Biochemist: The most distinctive residue at this site is a tryptophan on a strand of the target, a SnoaL-like domain protein from Bacteroidota. Here are the two chains.
Target: MLKIQKNNTPKKESITINNQNTMDLTKISNPTVKNAIEALQANDKNAWYAFFTDDVTFTDDGRTMNFKSFFDNAFNHKEKFLTIDQVDNDGKNITGNFYAGQWGTFKVFFNFHQQADGKFNRLDIGQAR
Starting binder, 63 residues: QVVSEEEVEDIFREYRELEEQGEPGWSYPRFEVFVRNYFEERGLQPPSDEEIEELWRLYLESQ

A model of the two together, with the target as the first chain:
């Protein structure tokens, strides 16, 4: 299934995709977020889950979803960022092009909500427009 | 394109069933494909991108 009209947006926004190695994550000023994204990029789901509380809440385009079910599937399909385009909210709001397995590549946001001990108790993701 | 209240109810019911049976994953792309297929199967012009986004918001409100 092709989403050509959405991808028809001229997003030849000129970030060169580096398919081979760990992306440059230096834009991410929050060290815990950066380390979590490193785990995602490495397809290391146990390291990824360790950054979150056991009761983490999770949304996908505004829809509440089961966190572990979503990410077990994402890791099985090797989903990951291809670019980091924008970082906001003290390094907790990440936007970039994302390989989403069978859905292909599209621009997404990951908005992390960090509690006092540094762990994340909420993650909101979705398609960026 | 005008989407009747009856069509909206059909779309939401059928999508909810699909969602219950599908593997977990990105929600909006799945919804978008479903809506486009719904109209194409019936020989109808699919809604615009903006109209599908509005249907998604209504779907979330109906949950």
């Amino acid at each position: 299934m092709l989403k050509i009209q959405k991808n028809n947006t001229p997003k030849k926004e000129s970030i060169t995709i580096n398919n081979q190695n760990t992306m440059d994550l230096t834009k991410i000023s929050n060290p815990t977020v950066k380390n979590a994204i490193e785990a995602l990029q490495a397809n290391d789901k146990n390291a990824w889950y360790a950054f979150f509380t056991d009761d983490v809440t999770f949304t996908d385009d505004g829809r509440t979803m089961n966190f572990k079910s979503f990410f077990d599937n994402a890791f099985n399909h090797k989903e990951k960022f291809l670019t980091i385009d924008q970082v906001d909210n003290d390094g907790k709001n990440i936007t970039g092009n994302f390989y989403a397995g069978q859905w292909g590549t599209f621009k997404v946001f990951f908005n992390f909500h960090q509690q006092a001990d540094g762990k994340f108790n909420r993650l909101d993701i979705g398609q960026a427009r | 394109q005008v989407v009747s209240e009856e069509e909206v109810e059909d779309i939401f019911r059928e999508y909810r069933e699909l969602e219950e049976q599908g593997e977990p994953g990105w929600s909006y792309p799945r919804f978008e494909v479903f809506v486009r297929n719904y109209f194409e199967e019936r020989g109808l012009q699919p809604p615009s991108d903006e109209e599908i986004e509005e249907l998604w918001r209504l779907y979330l409100e109906s949950q």
The tryptophan is Trp103. What surrounds it, and how does the starting binder meet it?

Structural biologist: Trp103 shares a greasy strand surface with Phe98, Ala100, Phe106, Val108, Phe110 and Ile125, with Phe70 on a nearby helix. Charged residues ring it: Asp60, Asp61, Arg63, Glu79 and Arg129. The binder's loop residue Trp26 sits in the greasy patch and hydrogen-bonds to the target's Glu79. Binder helix 2 leans on Trp103 and Asp61, while helices 1 and 3 reach Arg63 and Arg129. Both the structures and the verdicts on binding come from computation; nobody has measured either. Each trial changes the running best, and its changes are kept only if the variant is predicted to bind better.

Biochemist: The first trial is E23N/Q63D. Glu23, in the loop before Trp26, grazes the target's Asn73, His77 and Gln102; Gln63, at the binder's C-terminus, grazes the target's Arg63. What does the pair do to affinity for the target?

Structural biologist: It leaves predicted affinity about where it was, so the starting design remains the running best. Asp63 gains a salt bridge with the target's Arg63, but Asn23 has no steady contact and Pro24 loses its backbone hydrogen bond to Asn73. Gain and loss may simply cancel.

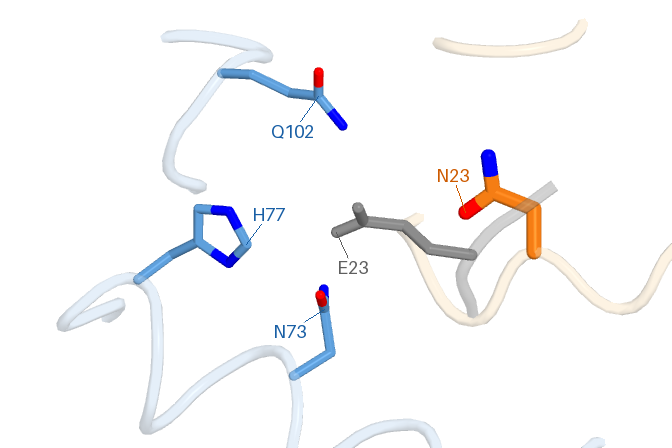
E23N, with the old side chain in gray, the new one in orange and the target's Asn73, His77 and Gln102 in blue. Throughout, dashed lines are the polar contacts of just the one model drawn; a bond that most other predictions lack is treated as absent in the text.

Biochemist: Next is P29V/R30Q, on helix 2. Pro29 rests against the target's Trp103 and Phe106, and Arg30 against Trp103. What happens to binding when the binder carries both?

Structural biologist: Binding probably improves, and the variant becomes the running best, with Val29 and Gln30. Both new side chains keep their predecessors' contacts. The visible gain is a backbone hydrogen bond from Trp26 to the target's Asp60, which may help but hardly proves the cause.

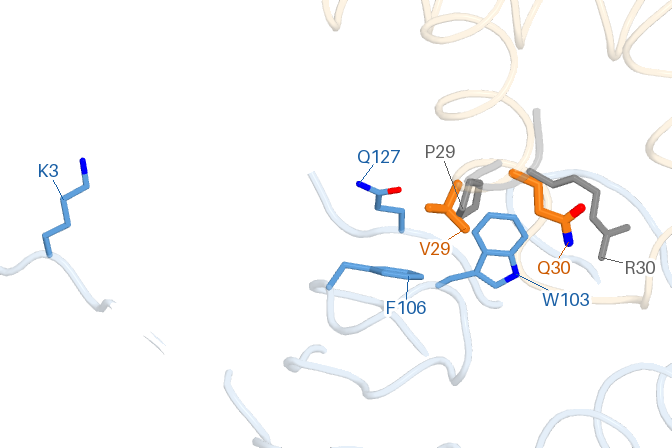
P29V and R30Q beside the target's Lys3, Trp103, Phe106 and Gln127.

Biochemist: Now E19Y/Q30W. Glu19, on helix 1, forms a salt bridge with the target's Arg63, and Gln30 lies against Trp103. Would swapping the running best for this variant improve the hit?

Structural biologist: No, the model expects a large setback, and the running best stays. The variant has no reliably predicted placement on the target, so there are no new contacts to read. Tyr19 cannot offer Arg63 a negative charge, which may contribute; the trial cannot separate that from Trp30.

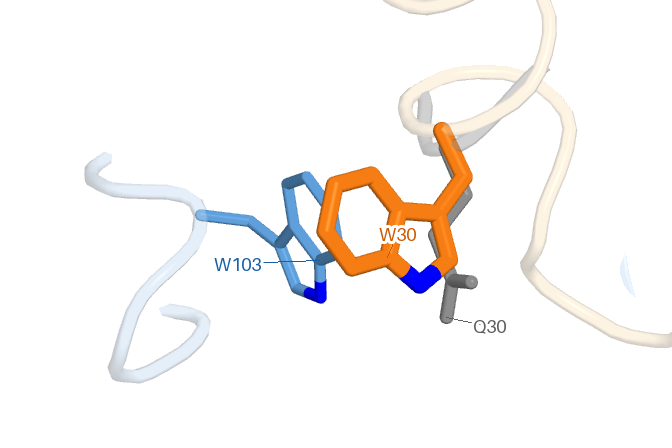
Q30W laid onto the earlier design's pose, beside the target's Trp103.

Biochemist: Consider E32R/L60F. Glu32, on helix 2, only grazes the target's Gln127; Leu60, on helix 3, covers Gly62 and Arg63. Is this a favourable change for binding?

Structural biologist: Unfavourable, by prediction, so neither change is kept. Arg32 still only grazes Gln127, and Phe60 still covers Gly62 and Arg63. Tyr28 gains a backbone hydrogen bond to Asp61, but Trp56 loses its hydrogen bond to Asp61's backbone and Glu53 its packing against Arg129. The larger Phe60 may disturb its helix 3 neighbours.

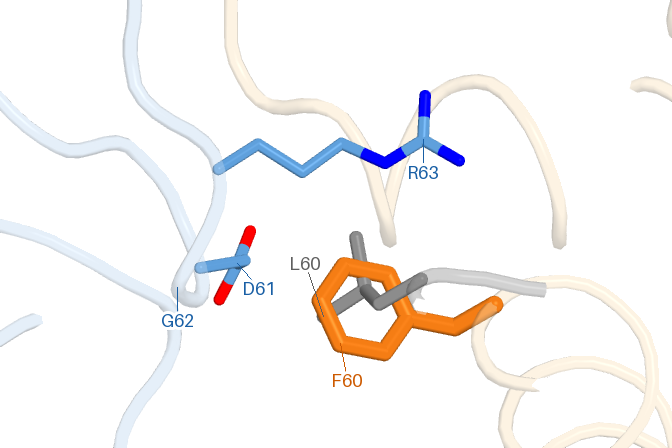
L60F beside the target's Asp61, Gly62 and Arg63.

Biochemist: Then P24V/W26F/Q30R. Pro24 touches the target's Ser69, Phe70 and Asn73, with a backbone hydrogen bond to Asn73. Trp26 fills the greasy patch and hydrogen-bonds to Glu79, and Gln30 lies on Trp103. What does this do to affinity?

Structural biologist: It reduces predicted affinity sharply, and the running best stands. The model cannot settle on a placement. Phe26 remains aromatic but its side chain cannot hydrogen-bond to Glu79, a plausible part of the loss, though three changes came together.

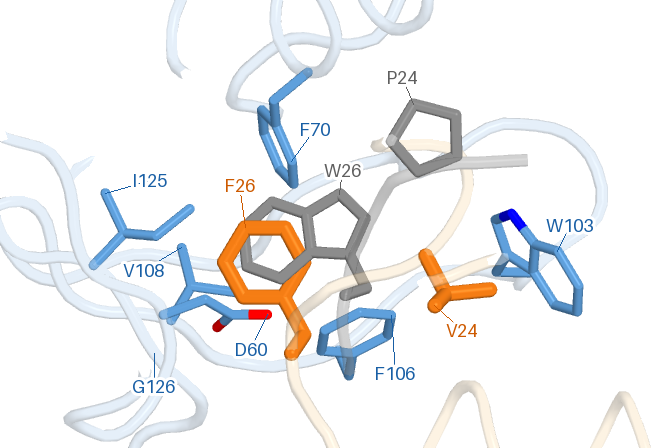
W26F and P24V beside the target's Asp60, Phe70, Trp103, Phe106, Val108, Ile125 and Gly126.

Biochemist: What happens to binding with E53D/L60V? Both sit on helix 3: Glu53 pairs with the target's Arg129, and Leu60 covers Gly62 and Arg63.

Structural biologist: Binding probably deteriorates, and the running best is unchanged. Neither Asp53 nor Val60 holds a steady contact, and Glu19 loses its packing against Arg63. Both new side chains are shorter, so they may fall short of the target.

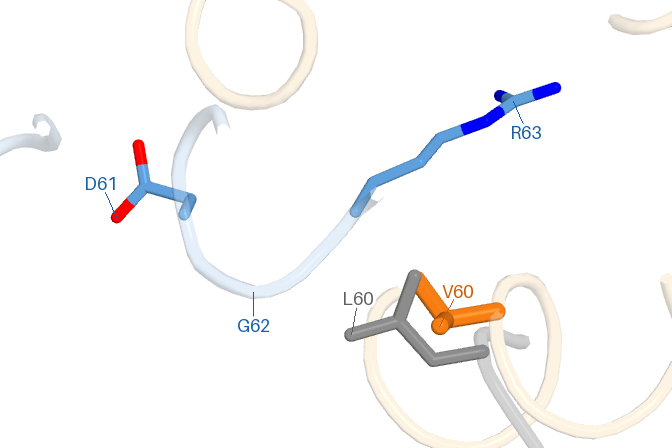
L60V beside the target's Asp61, Gly62 and Arg63.

Biochemist: Would Y28F/E32R/E53D be a better hit than the running best? Tyr28 sits against the target's Asp61, Glu32 grazes Gln127, and Glu53 both packs against Arg129 and forms a salt bridge with it.

Structural biologist: No, a setback is predicted, and all three changes are dropped. Phe28 keeps Asp61 and adds Gln127, while Arg32 still only grazes Gln127. Asp53 keeps the salt bridge but not the packing, and Leu60 loses Arg63. The shorter acid at 53 may be one weakness.

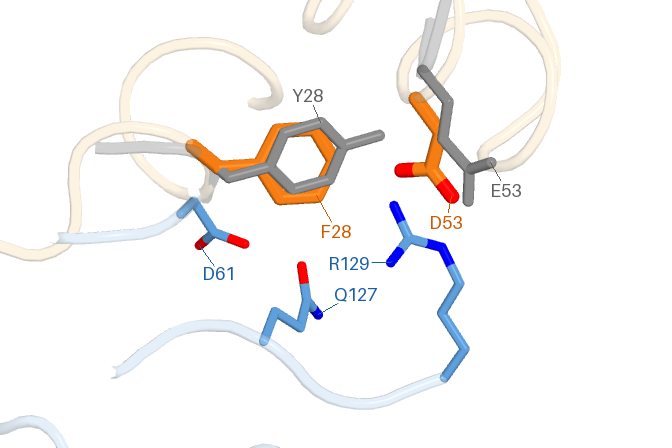
Y28F and E53D beside the target's Asp61, Gln127 and Arg129.

Biochemist: Is P24N/W56N favourable? Pro24 has its contacts with the target's Ser69, Phe70 and Asn73; Trp56, on helix 3, lies on Asp61 and hydrogen-bonds to its backbone.

Structural biologist: Unfavourable, the model suggests, so the running best holds. Asn24 just brushes Asn73 and Trp103, Asn56 has no steady contact, and Glu19 loses its packing against Arg63. Asparagine is probably too small to replace tryptophan's broad surface at 56.

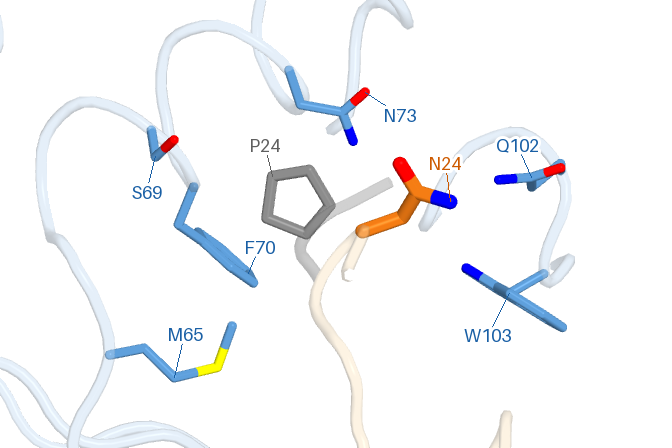
P24N beside the target's Met65, Ser69, Phe70, Asn73, Gln102 and Trp103.

Biochemist: What does Q30E/L60V do to affinity? Gln30 lies on the target's Trp103, and Leu60 on Gly62 and Arg63.

Structural biologist: It lowers predicted affinity by a wide margin, and neither change is kept. No dependable placement emerges. L60V also appeared in the milder loss with E53D, so Q30E is a suspect here: a negative charge may suit Trp103's aromatic surface poorly.

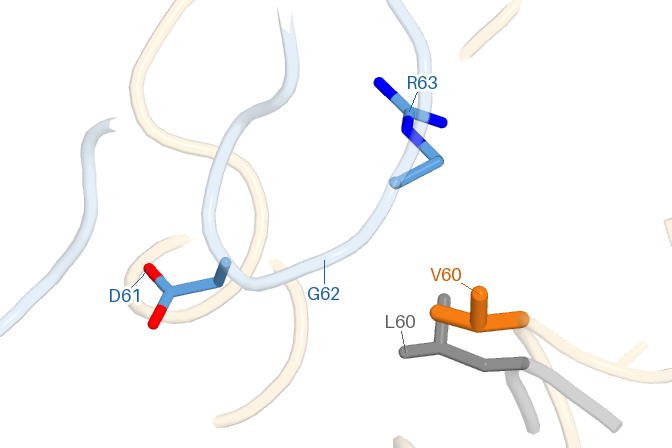
L60V beside the target's Asp61, Gly62 and Arg63.

Biochemist: What happens to binding with E23A/W26S/E32K? Glu23 and Glu32 make only glancing contacts, with Asn73, His77 and Gln102 and with Gln127 respectively. Trp26 fills the target's greasy patch.

Structural biologist: Binding probably deteriorates badly, leaving the running best in place. The predicted position is again unreliable. Serine is small and polar, so it likely cannot fill the space tryptophan occupied.

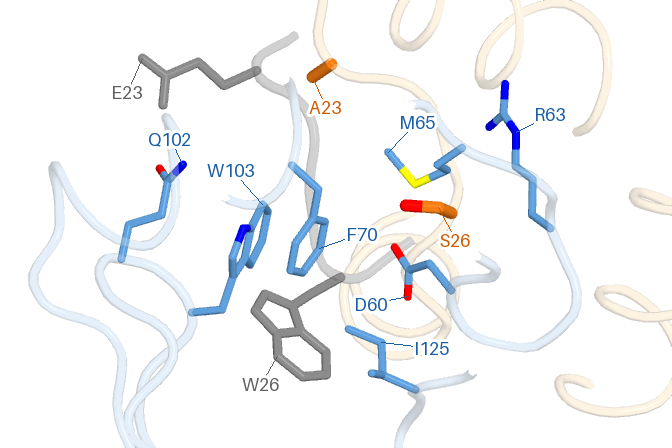
W26S and E23A laid onto the earlier design's pose, beside the target's Asp60, Arg63, Met65, Phe70, Gln102, Trp103 and Ile125.

Biochemist: Would E19V/Q30Y/L60E improve the hit? Glu19 pairs with the target's Arg63, Gln30 lies on Trp103, and Leu60 covers Gly62 and Arg63.

Structural biologist: No, a large setback is predicted, and the changes are discarded. The binder shifts on the target. Tyr30 reaches Leu2 and Ile4 as well as Trp103, but Val19 only grazes Arg63 and Glu60 only grazes Asp61. Pro24 loses Ser69 and its hydrogen bond to Asn73, and Trp56 its hydrogen bond to Asp61. Placing Glu60 near the like-charged Asp61 may be part of the problem.

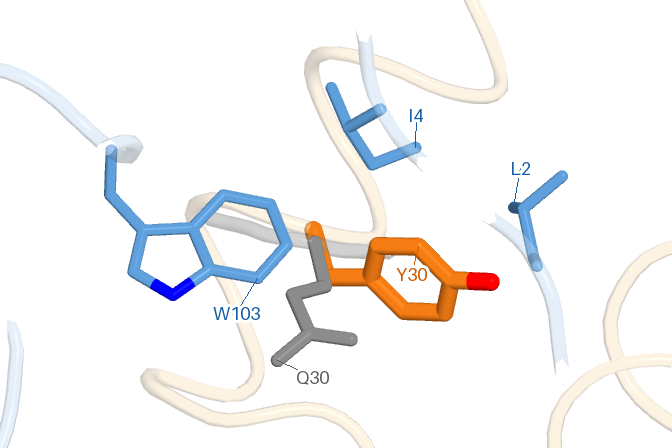
Q30Y beside the target's Leu2, Ile4 and Trp103.

Biochemist: Is P24Q/G25Y/W56K favourable? Pro24 touches the target's Ser69, Phe70 and Asn73, Gly25 grazes Asp60, Met65, Phe70 and Trp103, and Trp56 lies on Asp61.

Structural biologist: Strongly unfavourable, by prediction, so the running best remains. The model gives no trustworthy placement. Lys56 could attract Asp61 but lacks tryptophan's aromatic surface, a possible contributor among three changes.

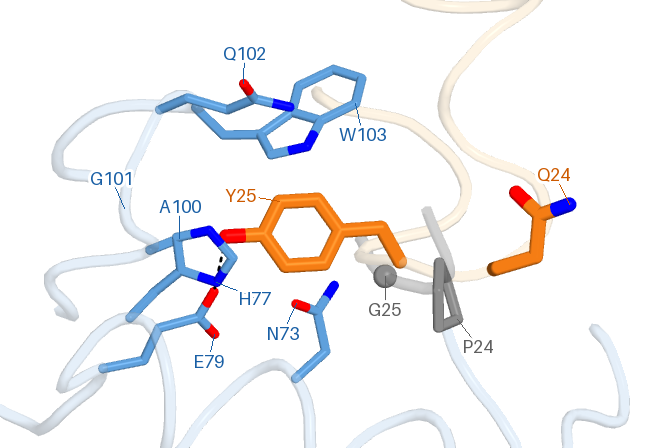
G25Y and P24Q beside the target's Asn73, His77, Glu79, Ala100, Gly101, Gln102 and Trp103.

Biochemist: What does S27G/Y28L do to affinity? These open helix 2. Ser27 hydrogen-bonds to the target's Asp60 through both backbone and side chain, and Tyr28 sits against Asp61.

Structural biologist: It raises predicted affinity, and Gly27 and Leu28 join the running best. Gly27 keeps the backbone hydrogen bond to Asp60. Leu28 touches Asp61 and Gln127 and adds a backbone hydrogen bond to Asp61; Gly25 gains one to Arg63. Trp26 loses its backbone bond to Asp60, and Glu53 its packing against Arg129. The new backbone bonds may outweigh those losses.

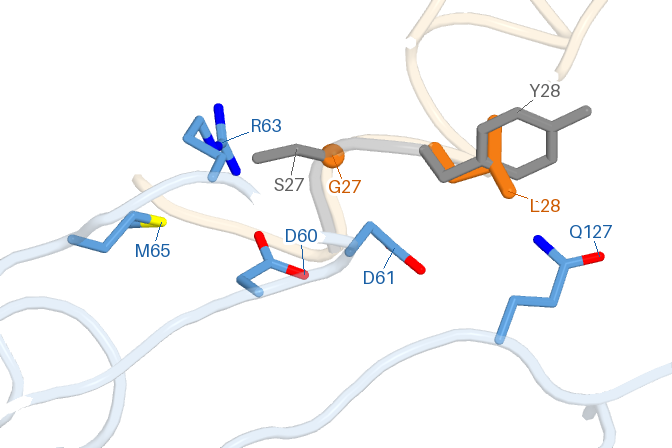
S27G and Y28L beside the target's Asp60, Asp61, Arg63, Met65 and Gln127.

Biochemist: What happens to binding with P24V/G25R/Q30R? Pro24 has its contacts with Ser69, Phe70 and Asn73, Gly25 its backbone hydrogen bond to the target's Arg63, and Gln30 its place on Trp103.

Structural biologist: Binding probably improves, and all three changes enter the running best. Arg25 forms a salt bridge with the target's Glu79 and lies on Phe70 and Asn73; those opposite charges are a likely source of the gain. Val24 now meets Met65 instead, and Arg30 stays on Trp103. Trp26 regains its backbone bond to Asp60, and Gly27 adds one to Asp61. P24V and Q30R also featured in the sharp loss with W26F, which casts more suspicion on W26F.

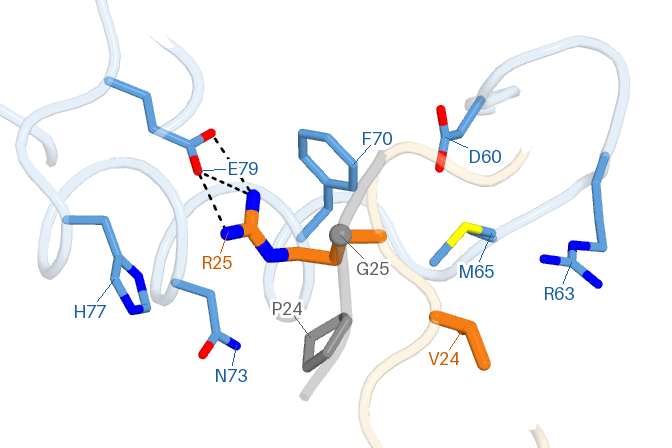
G25R and P24V beside the target's Asp60, Arg63, Met65, Phe70, Asn73, His77 and Glu79.

Biochemist: Would W26F/D49R/L60E be a better hit? Trp26 fills the greasy patch and hydrogen-bonds to the target's Glu79, Asp49 on helix 3 has no steady contact, and Leu60 covers Gly62 and Arg63.

Structural biologist: No, the prediction is a large setback, and the running best stays. No placement can be trusted. As before, Phe26 would lack the side-chain hydrogen bond to Glu79, though L60E may also hurt.

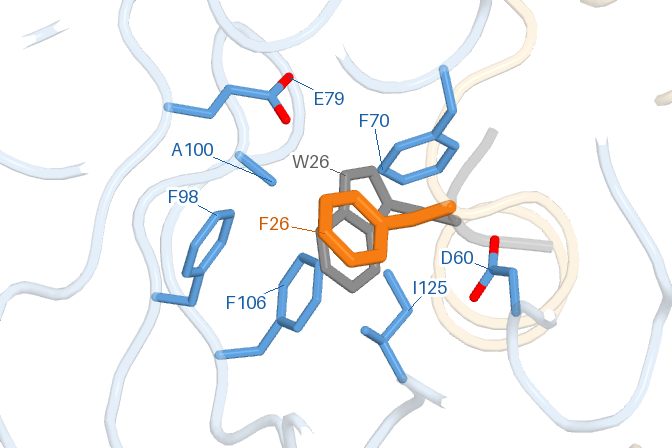
W26F beside the target's Asp60, Phe70, Glu79, Phe98, Ala100, Phe106 and Ile125.

Biochemist: Is E23D/W26A/Y59W favourable? Glu23 grazes the target's Asn73, Tyr59 on helix 3 grazes Arg63, and Trp26 holds the greasy patch.

Structural biologist: Very unfavourable, the model predicts, and nothing is carried forward. The binder's position is left uncertain. Alanine probably leaves much of tryptophan's space empty.

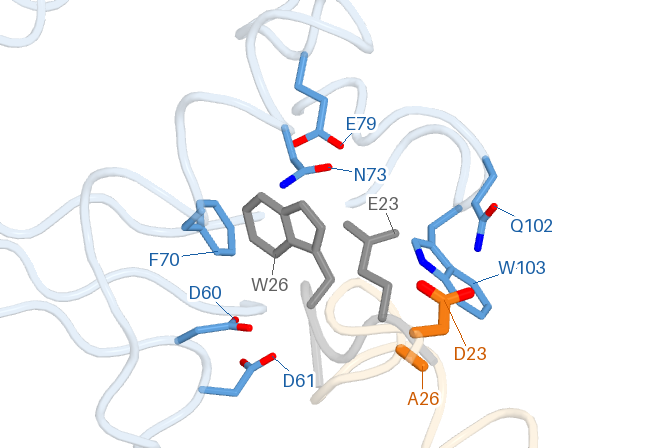
W26A and E23D laid onto the earlier design's pose, beside the target's Asp60, Asp61, Phe70, Asn73, Glu79, Gln102 and Trp103.

Biochemist: What does E19Y/V33M/L60Y do to affinity? Glu19 pairs with the target's Arg63, Val33 on helix 2 touches Trp103, and Leu60 covers Gly62 and Arg63.

Structural biologist: It cuts predicted affinity heavily, so the running best is retained. Again there is no firm placement. Tyr19 cannot replace the negative charge facing Arg63, one possible reason among three changes.

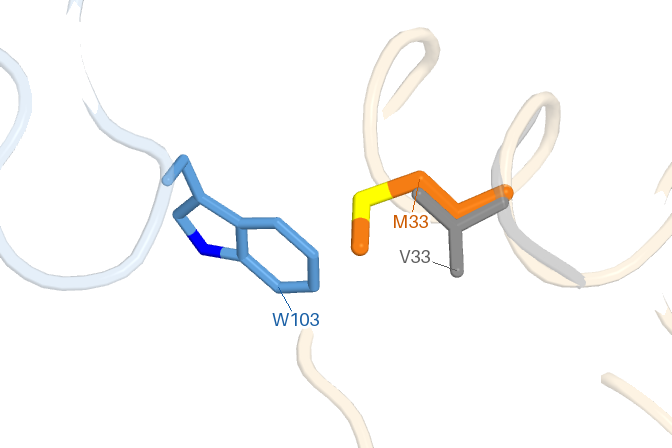
V33M laid onto the earlier design's pose, beside the target's Trp103.

Biochemist: What happens to binding with R25H/W26G? Arg25 has its salt bridge with the target's Glu79 and lies on Phe70 and Asn73; Trp26 fills the patch next door.

Structural biologist: Binding probably deteriorates greatly, and both changes are rejected. The model finds no convincing placement. Glycine has no side chain to fill the patch, so its loss may dominate, but His25 is not cleared.

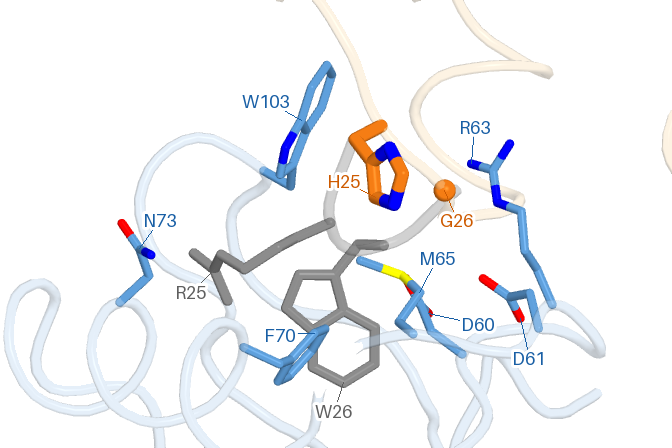
W26G and R25H laid onto the earlier design's pose, beside the target's Asp60, Asp61, Arg63, Met65, Phe70, Asn73 and Trp103.

Biochemist: Would L28M/E53P/Y59V improve on the running best? Leu28 touches the target's Asp61 and Gln127 and makes a backbone hydrogen bond to Asp61, Glu53 pairs with Arg129, and Tyr59 grazes Arg63.

Structural biologist: No, a large setback is expected, and the running best survives. Met28 keeps all of Leu28's contacts, but Pro53 and Val59 have no steady ones. Trp26 loses Trp103, and Glu32 its hydrogen bond to Gln127. Proline tends to disrupt helices and carries no charge for Arg129, so E53P is the likeliest culprit.

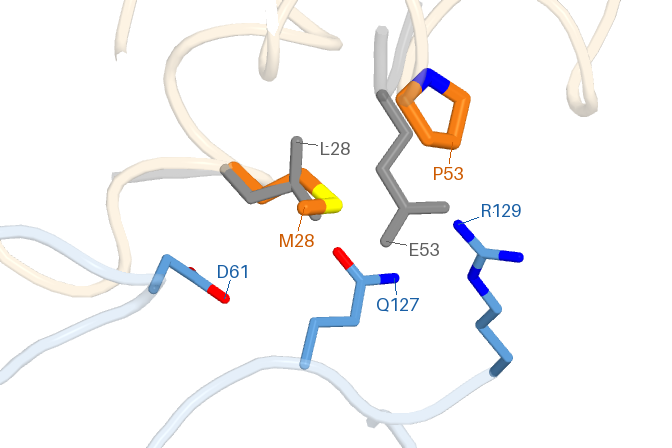
L28M and E53P beside the target's Asp61, Gln127 and Arg129.

Biochemist: That was the last trial. Which design finishes best?

Structural biologist: The one from the P24V/G25R/Q30R trial, predicted to bind far better than the start. It differs by P24V, G25R, S27G, Y28L and P29V; position 30 went from Arg to Gln and back.
Final binder: QVVSEEEVEDIFREYRELEEQGEVRWGLVRFEVFVRNYFEERGLQPPSDEEIEELWRLYLESQ

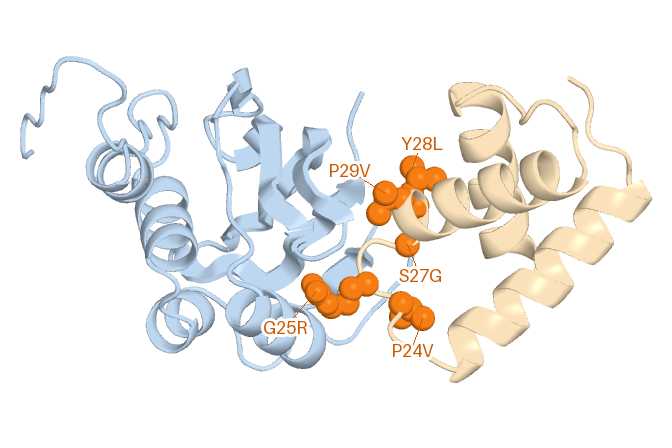
The whole final complex, with the target in pale blue, the binder in pale orange and the side chains that differ from the start as orange spheres.

Biochemist: So what does this target want from a binder?

Structural biologist: Above all, the predictions favor a tryptophan at binder position 26, in the greasy patch beside Trp103 and within reach of Glu79. Phe, Ser, Ala and Gly there all came with large predicted losses, though never alone. Next to it, Arg25 suits Glu79, and Val24 is accepted, while Asn and Gln at 24 appeared only in losing combinations.

At the start of helix 2, Gly27 and Leu28 favor backbone hydrogen bonds to Asp60 and Asp61. Val29 fits against Trp103 and Phe106. Position 30 accepts Arg or Gln against Trp103; Trp, Tyr and Glu there all accompanied large losses.

Around the edge, the predictions favor keeping acids: Glu19 for Arg63 and Glu53 for Arg129, where even the shorter Asp came with losses. They also favor Trp56 over Asn or Lys at Asp61, and Leu60 over Phe, Val, Tyr or Glu at Gly62 and Arg63. Every trial combined changes, so these edge preferences are less certain than the case for Trp26. What to avoid is an emptied patch at 26, a lost charge partner for either arginine, and a proline within helix 3.